A nanobody against a Chromobacteriaceae STAS domain-containing protein

The starting design was a nanobody that laid its CDR3 loop along a strand of the target, a STAS domain-containing protein from Chromobacteriaceae, and reached across to a helix. Every structure and binding outcome here is a computed prediction, not a measurement.

Target sequence: MALSIIAGHEQTIYQAAQWRAELDAALRSGEDILLDLSAIEEIDCAGAQVLLWLQREGARLERRVELLSPSRALGAFLLLMGMEDELAFTRGGGGDGS

Starting design: QVQLVESGGGLVQAGGSLRLSCAASGFISGIRFMGWYRQAPGKQRELVAAIKRNGIIIYADFVKGRFTISRGNAKNTVYLQMNSLSVEDTAVYYCATEIRHPRSTVSFRYWGQGTQVTVSS

A model of the two together, with the target as the first chain:
């Protein structure tokens, strides 16, 4: 059974420490993680680093971590920073989008 | 952690009725809504009905007044009364909730195990 997590609308330097801590706790639960990124309206480099960390830490722990449905804001930020190849995104099963 | 347990599914003839129940337990403060989704084989999971914390109720267009969602105030239980069932309503029905704790950067979506509803012609 996968744990379904929805990122809040702002994931910037002001949220990064807490966001990382909450995602780390989710990893420690032992469940696979489905992280829905469709609600993100604001993100910066600190927020993007949390996503990179989660992807790497999931792989290190041999845990399935799926980054789902990136919002327009997240996509635009990654494109601006040239980071679109550093994160692997999954579209939700069957085209649900969320 | 939150657990959702559904009950009330089964086999029913077209035109018949069923009542689904879902009970939530665990760390349930911060519920934003509780509701029902369904998934037929080969199809995407779709919203059926939800009731928000503030009491606002949402129904999918296909419900067309046939289903009624309700909630017990003192219990974290939601019900779905399904009337005038047709074969097209055959699916696994899942109870779902979203929980956001104060000052959290995330919400969690929890699902029940699902209960099968089968409508025969």
């Amino acid at each position: 059974m996968a744990l379904s997590i929805i990122a809040g609308h702002e994931q910037t330097i002001y949220q990064a420490a807490q966001w990382r801590a909450e995602l780390d706790a989710a990893l420690r639960s032992g469940e696979d993680i489905l992280l829905d990124l469709s609600a993100i309206e604001e993100i910066d480099c600190a927020g993007a680093q949390v996503l990179l960390w989660l992807q790497r830490e999931g792989a290190r722990l041999e845990r399935r971590v799926e980054l789902l449905s990136p919002s327009r804001a997240l996509g635009a930020f990654l494109l601006l920073m040239g980071m679109e190849d550093e994160l692997a995104f999954t579209r939700g099963g069957g085209g649900d989008g969320s | 952690q939150v657990q959702l347990v559904e009950s009330g599914g089964g086999l029913v003839q077209a035109g018949g009725s069923l009542r689904l129940s879902c009970a939530a337990s665990g760390f349930i403060s911060g519920i934003r809504f509780m509701g029902w989704y369904r998934q037929a084989p080969g199809k995407q999971r779709e919203l059926v009905a939800a009731i928000k914390r503030n009491g606002i109720i949402i129904y999918a267009d296909f419900v067309k007044g046939r289903f009624t969602i309700s909630r017990g105030n003192a219990k974290n239980t939601v019900y779905l009364q399904m009337n005038s069932l047709s074969v097209e309503d055959t699916a696994v029905y899942y109870c779902a909730t979203e929980i956001r704790h104060p000052r959290s950067t995330v919400s969690f979506r929890y699902w029940g195990q699902g209960t099968q509803v089968t409508v025969s012609s």

Residues are numbered sequentially along each chain, without an antibody numbering scheme. Binder T105, S107 and R109 paired backbone to backbone with target G8, I6 and S4, respectively. T105 also hydrogen-bonded to target Q11 and E22 and nestled against Q15, Q18 and W19 in the helix. Nearby, binder R103 made a backbone hydrogen bond with target Q18, and binder S104 bonded to E22. Along the target strand, I6 was covered by binder E98, S107 and R109, I5 by binder V106 and F108, and L3 by F108. Each variant was made from the incumbent, the best design so far, and compared with it. All mutations were in the binder.

Bearing R100N/T105Y, the binder was predicted to bind far less strongly. R100 had only grazed target G8, whereas T105 had been closely fitted between that loop and the helix. A tyrosine ring was probably too large for the threonine's place, but the variant could not be positioned reliably, so its new contacts were unknown.

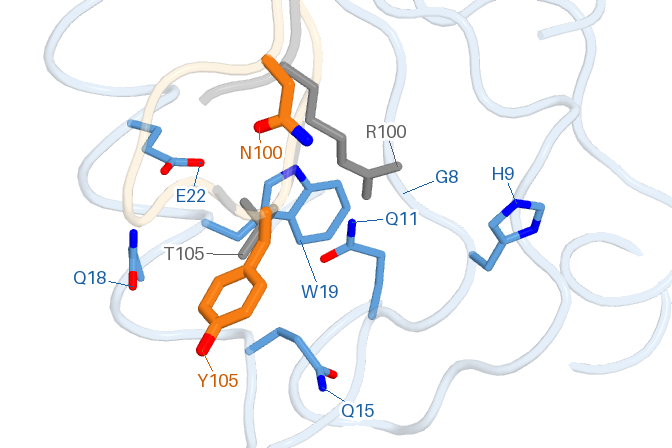
R100N/T105Y near target G8, Q15, W19 and E22, with old side chains in gray, new ones in orange and target residues in blue. In every panel, a dashed line is a polar contact in that particular model; some don't hold up in repeat predictions, and the text doesn't count them.

The predicted effect of R103T/T105L on binding was strongly negative. No dependable pose emerged. Leucine is larger than threonine and lacks the hydroxyl that had bonded to target E22, and either difference could have mattered. The change at R103, beside target Q18, may also have contributed.

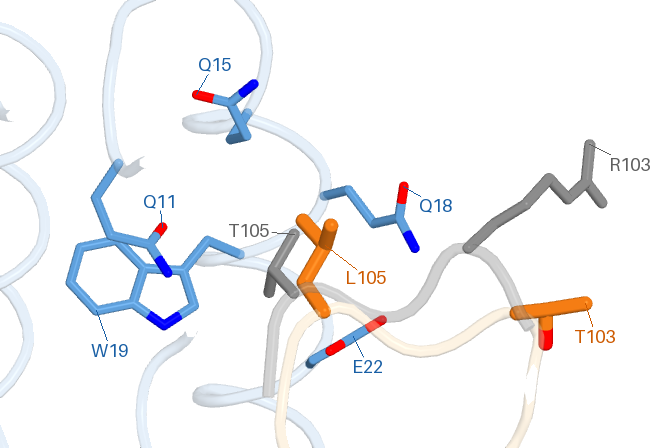
R103T/T105L with target Q11, Q15, Q18, W19 and E22.

The modelled grip of the R100P/R103G/R109I variant loosened greatly. R109 had paired with target S4 and rested on I6, but the altered loop found no convincing placement. Proline restricts a backbone and glycine frees it, so the mutations may have changed the shape of CDR3.

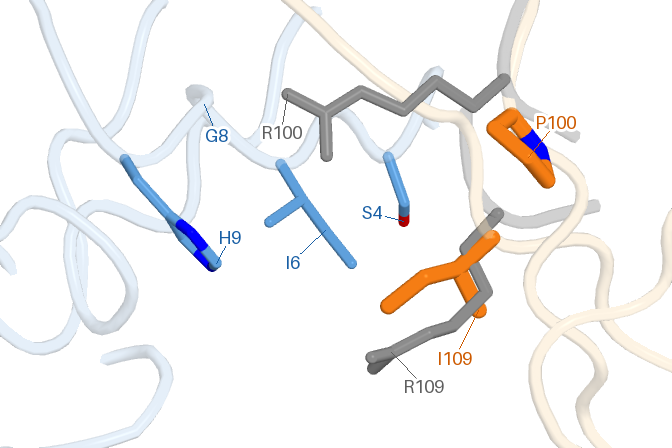
The R100P and R109I mutations beside target S4, I6, G8 and H9.

Once R100P/R109I was introduced, the computed interaction weakened sharply. The pose was again uncertain, which showed that R103G was not needed for such a loss. Since R100 made so little contact with the target, any harm from proline probably came through loop geometry, although this pair could not separate it from R109I.

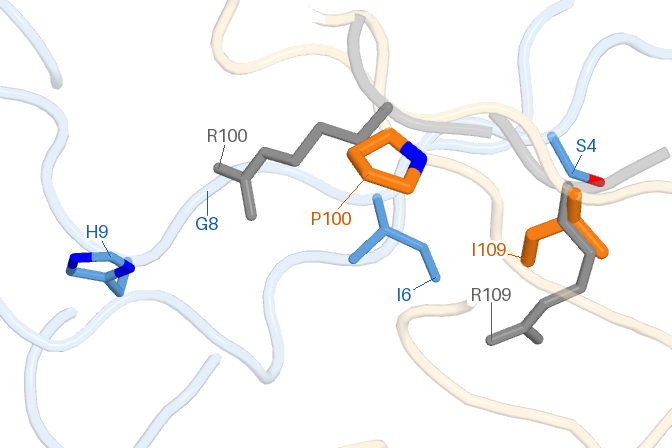
R100P/R109I with target S4, I6, G8 and H9.

Introducing E98I/S107T/R109T greatly lowered the predicted affinity. All three original residues had leaned on target I6, and all three replacements branch close to the backbone. Such residues usually suit strands, but together they may have crowded I6. There was no trustworthy structure in which to check this.

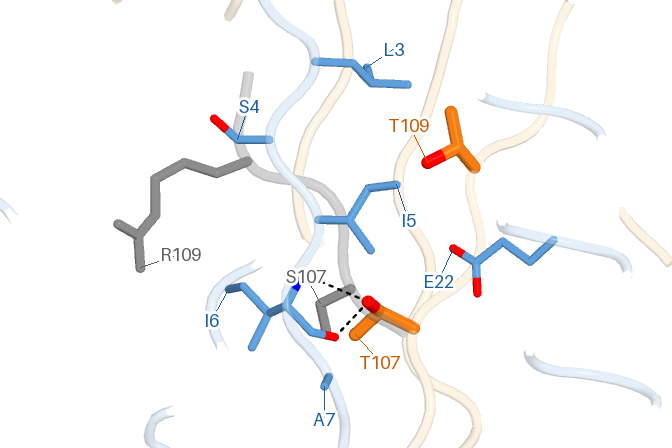
S107T and R109T along target residues L3 to A7.

Set against the incumbent, still the starting design, T105L/S107L was predicted to bind far more weakly. The original residues had paired with target G8 and I6, and the variant had no well-defined binding position. Leucine can make the same backbone bonds, so the likelier causes were added bulk and the loss of the hydroxyl facing target E22.

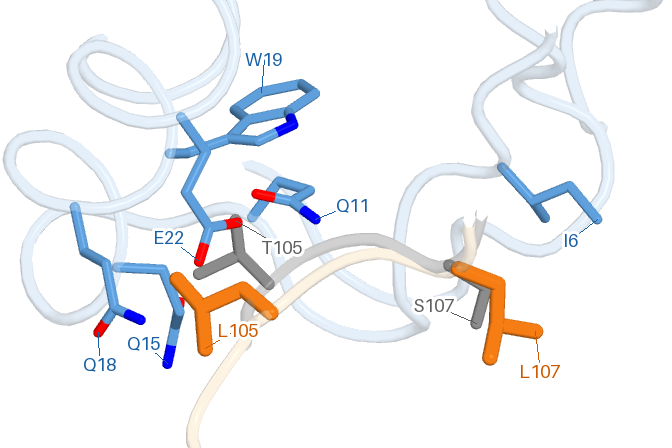
T105L/S107L with target I6, Q15, Q18, W19 and E22.

Bearing F33R/R103G/R109I, the binder was predicted to bind more strongly, and this variant became the incumbent. I109 kept the backbone pairing with target S4 and packed against S4 as well as I6, a plausible fit for a hydrophobic residue that favors strands. G103 retained the backbone bond with target Q18. In CDR1, R33 brushed target I6 where phenylalanine had made no lasting contact, while binder S107 stopped packing there. No single mutation could take the credit, but the tolerance of R103G and R109I here cast suspicion on R100P in the earlier losses.

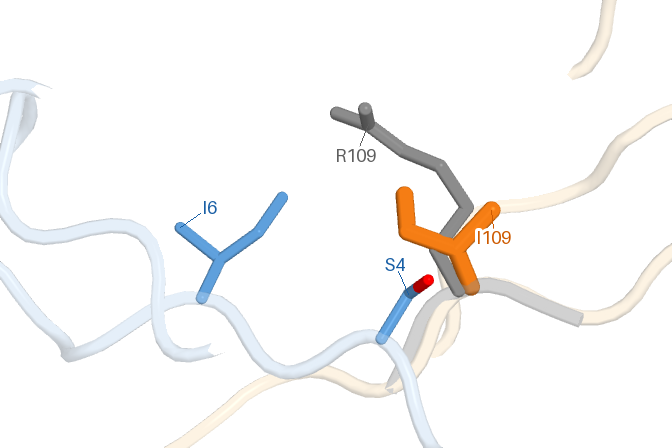
R109I beside target S4 and I6.

The computed effect of E98M/S104K on binding was heavily negative. E98 had lain against target I6, and S104 had hydrogen-bonded to target E22. Methionine beside an isoleucine and lysine beside a glutamate look chemically reasonable, yet the variant could not be placed with confidence. The contacts did not reveal which mutation was responsible.

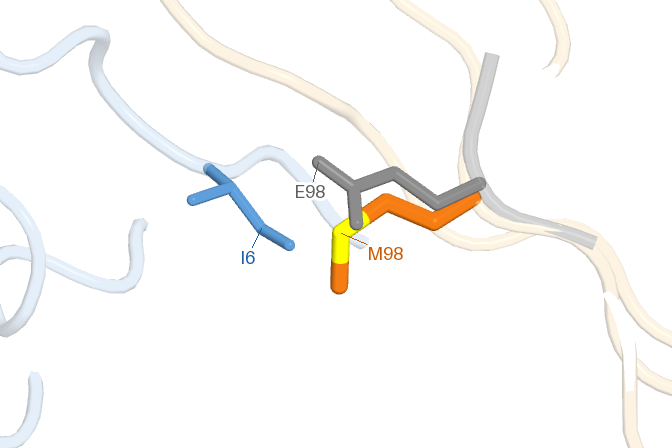
E98M near target I6, with the variant laid onto the earlier design's pose.

The predicted grip of the S104T/T105G variant loosened severely. Position 104 kept a hydroxyl, but glycine at 105 removed the side chain that had bonded to target E22 and sat against Q15, Q18 and W19. That removal seemed the likelier cause, though no reliable pose was available to confirm it.

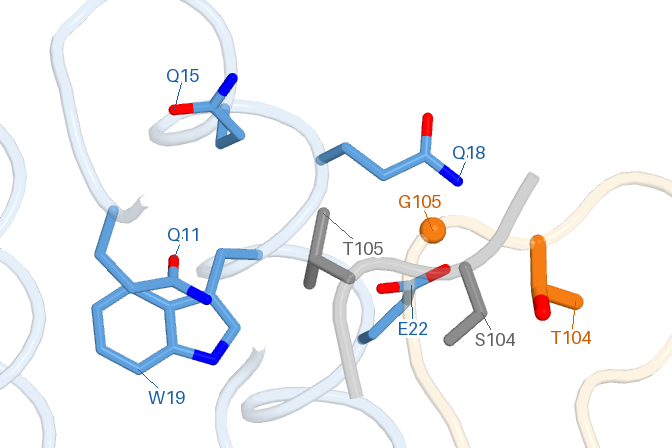
S104T/T105G with target Q11, Q15, Q18, W19 and E22.

Once S107G/F108I was introduced, the modelled interaction strengthened greatly, and both mutations were carried forward. Locally there was little to show for it: G107 kept the backbone pairing with target I6, and I108 only skimmed target L3, S4 and I5, where phenylalanine had pressed on I5. The binder as a whole, however, shifted. Its R33 formed a salt bridge with target D36 and a hydrogen bond with S38, and its framework residue Y37 also bonded to D36. In exchange, binder S104 let go of target E22, and binder V106 stopped packing against I5. The smaller side chains may have let the nanobody settle into a position that engaged residues outside CDR3, though their separate roles were not isolated.

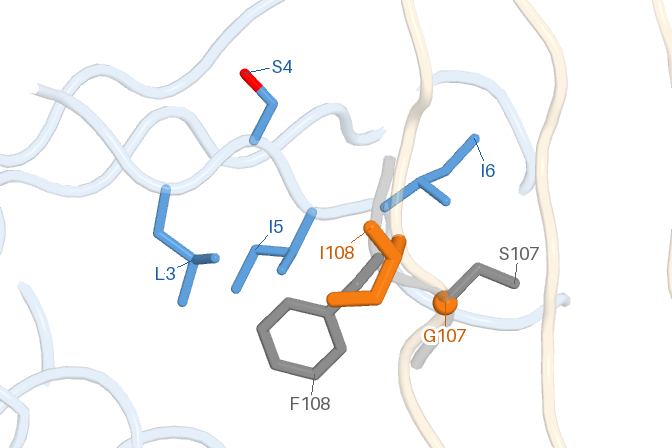
S107G/F108I along target L3, S4, I5 and I6.

Introducing I56T/V106I raised the predicted affinity and gave a new incumbent. I106 preserved valine's backbone hydrogen bond with target E22 and, with its extra carbon, packed against both I5 and E22. Position 56 in CDR2 had no persistent contact before or after. Better filling between the target's strand and helix was therefore the likelier explanation, although V106I was not tried alone.

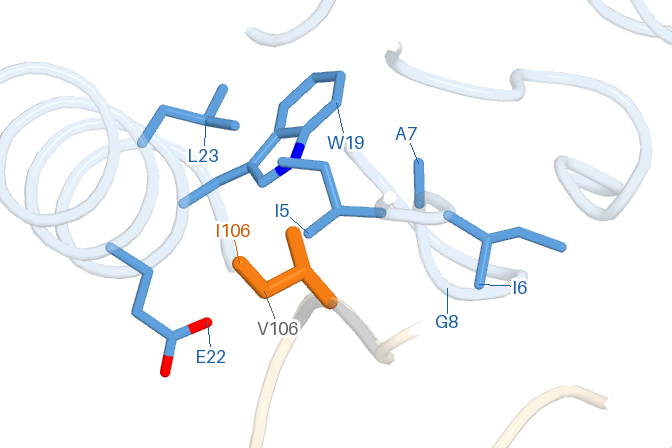
V106I among target I5, A7, W19, E22 and L23.

Against this incumbent, T105R/G107I was expected to bind far more weakly. The variant lacked a credible pose. A long arginine probably could not reproduce threonine's fit against the target helix, even with the oppositely charged E22 nearby, and isoleucine added bulk where glycine had paired with target I6.

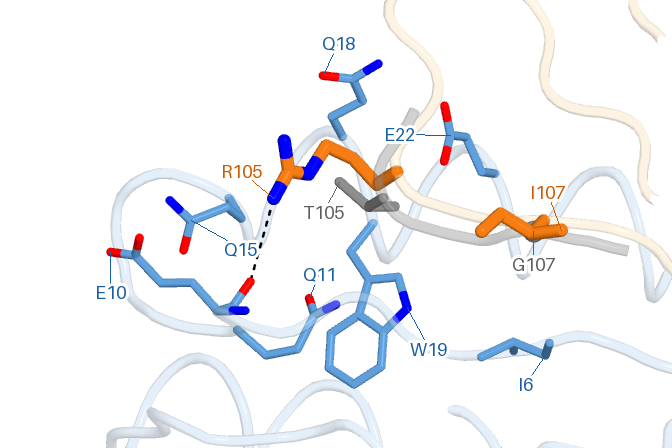
T105R/G107I with target I6, Q11, Q18, W19 and E22.

Bearing R100W/G107A, the binder was computed to bind much less strongly. W100 packed against target G8, where arginine had only brushed G8 and H9, and A107 kept the backbone pairing with target I6. But the pose moved, and binder R33 and Y37 lost their bonds to the target's D36 and S38 patch. Those bonds had appeared in the variant that introduced G107, which suggested that even a methyl group here could obstruct the arrangement. The tryptophan could also have driven the shift.

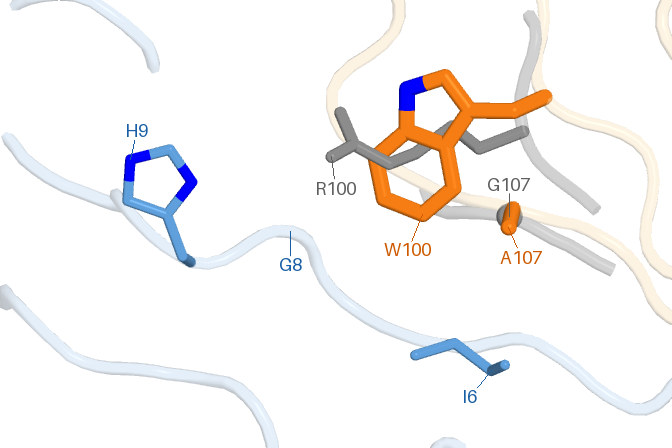
R100W/G107A with target I6, G8 and H9.

The predicted effect of I28T/G30S on binding was about neutral, and the incumbent stayed. Neither CDR1 position engaged the target steadily before or after, so the new hydroxyl groups presumably had no partner across the interface.

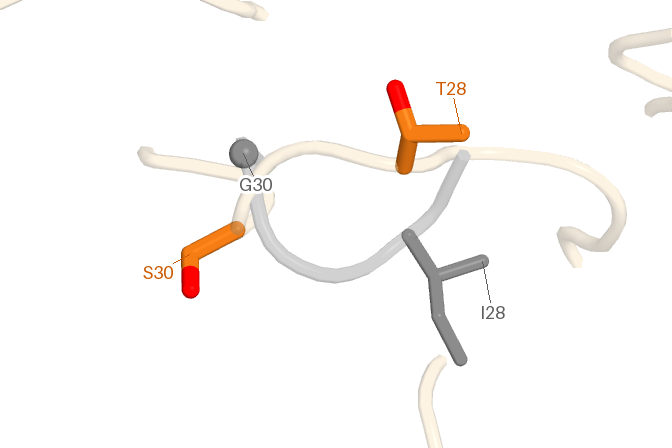
I28T/G30S, with the old binder laid onto the new pose and no target residue close enough to draw.

The modelled grip of the I108L/I109L variant neither tightened nor loosened appreciably, and it was not kept. L108 touched target L3, S4 and I5 as lightly as isoleucine had. L109 preserved the backbone pairing with target S4 and the packing against S4, I5, I6 and D36. At this size, the branching of these hydrophobic side chains seemed to matter little.

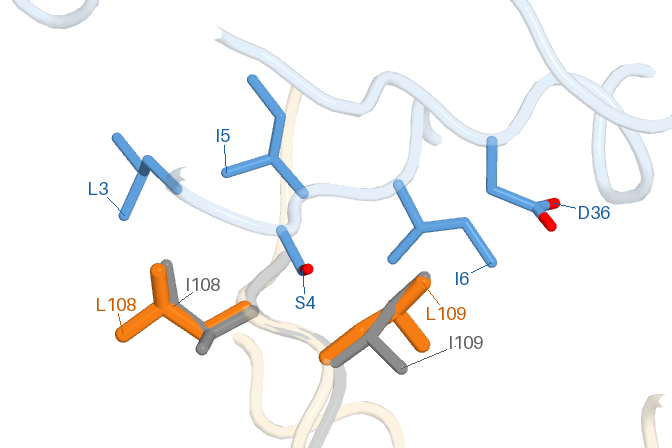
I108L/I109L with target L3, S4, I5, I6 and D36.

Once K52Y/I58L was introduced, the predicted interaction persisted at about the same strength, leaving the incumbent in place. In CDR2, lysine's salt bridge with target E41 gave way to tyrosine packing against target H9, and one may have offset the other. Position 58 remained in glancing contact with target S38.

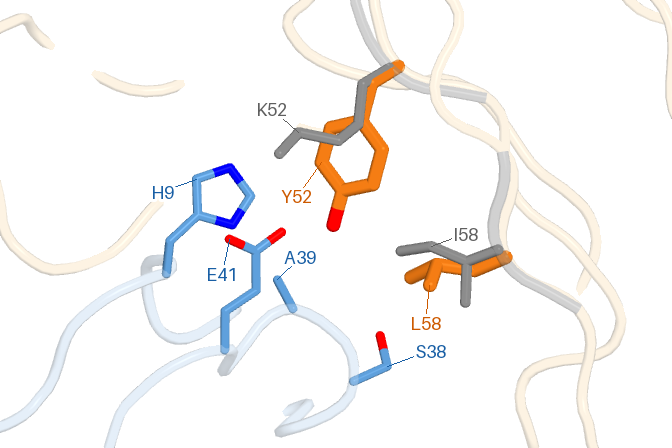
K52Y/I58L with target H9, S38, A39 and E41.

Introducing K52Y/T56E kept the predicted affinity roughly where it was, and the mutations were not adopted. Y52 again traded the salt bridge with target E41 for contact with H9. E56 brought a negative charge close to target E41, where threonine had made no regular contact. Any repulsion had no evident net cost, perhaps because water screened it.

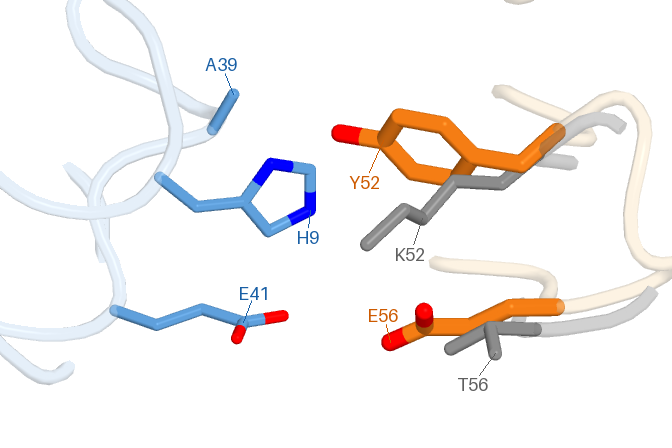
K52Y/T56E with target H9, A39 and E41.

The best design overall carried F33R/I56T/R103G/V106I/S107G/F108I/R109I. It was predicted to bind far more strongly than the starting design, with a confidently modelled interface. Its framework took part too: besides Y37, binder W111 hydrogen-bonded to and packed against target S4, binder L47 made a backbone hydrogen bond with target S69, and binder K43 and Q44 rested on target G93 and T90, respectively.

Final design: QVQLVESGGGLVQAGGSLRLSCAASGFISGIRRMGWYRQAPGKQRELVAAIKRNGTIIYADFVKGRFTISRGNAKNTVYLQMNSLSVEDTAVYYCATEIRHPGSTIGIIYWGQGTQVTVSS

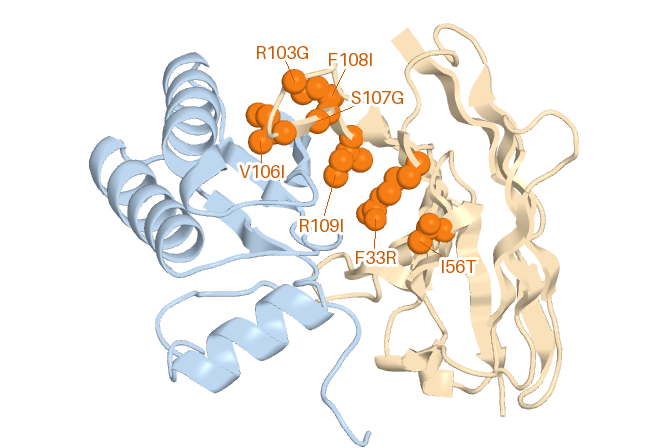
The whole final complex, with the target in pale blue, the binder in pale orange and side chains that differ from the start as orange spheres.

The predictions favored a binder whose CDR3 backbone paired with target G8, I6 and S4 through positions 105, 107 and 109. The preferred residues were threonine at 105, small and able to bond to target E22; isoleucine at 106, reaching target I5 and E22; glycine at 107; and isoleucine or leucine at 108 and 109. Position 103 kept its backbone bond without any side chain. Outside CDR3, the predictions favored binder R33 and Y37 as polar partners for target D36, while position 52 accepted either lysine facing target E41 or tyrosine against H9.

The predictions disfavored every variant that replaced binder T105, whether with a larger residue or a smaller one, and every variant that enlarged position 107. Variants that changed E98, R100 or S104 also fared badly. Because mutations always came in combination, these preferences remained inferences about individual positions. Taken together, they favored keeping the middle of the paired strand compact, placing moderate hydrophobic side chains on either side, and avoiding extra local packing that came at the expense of the bonds to target D36 and S38.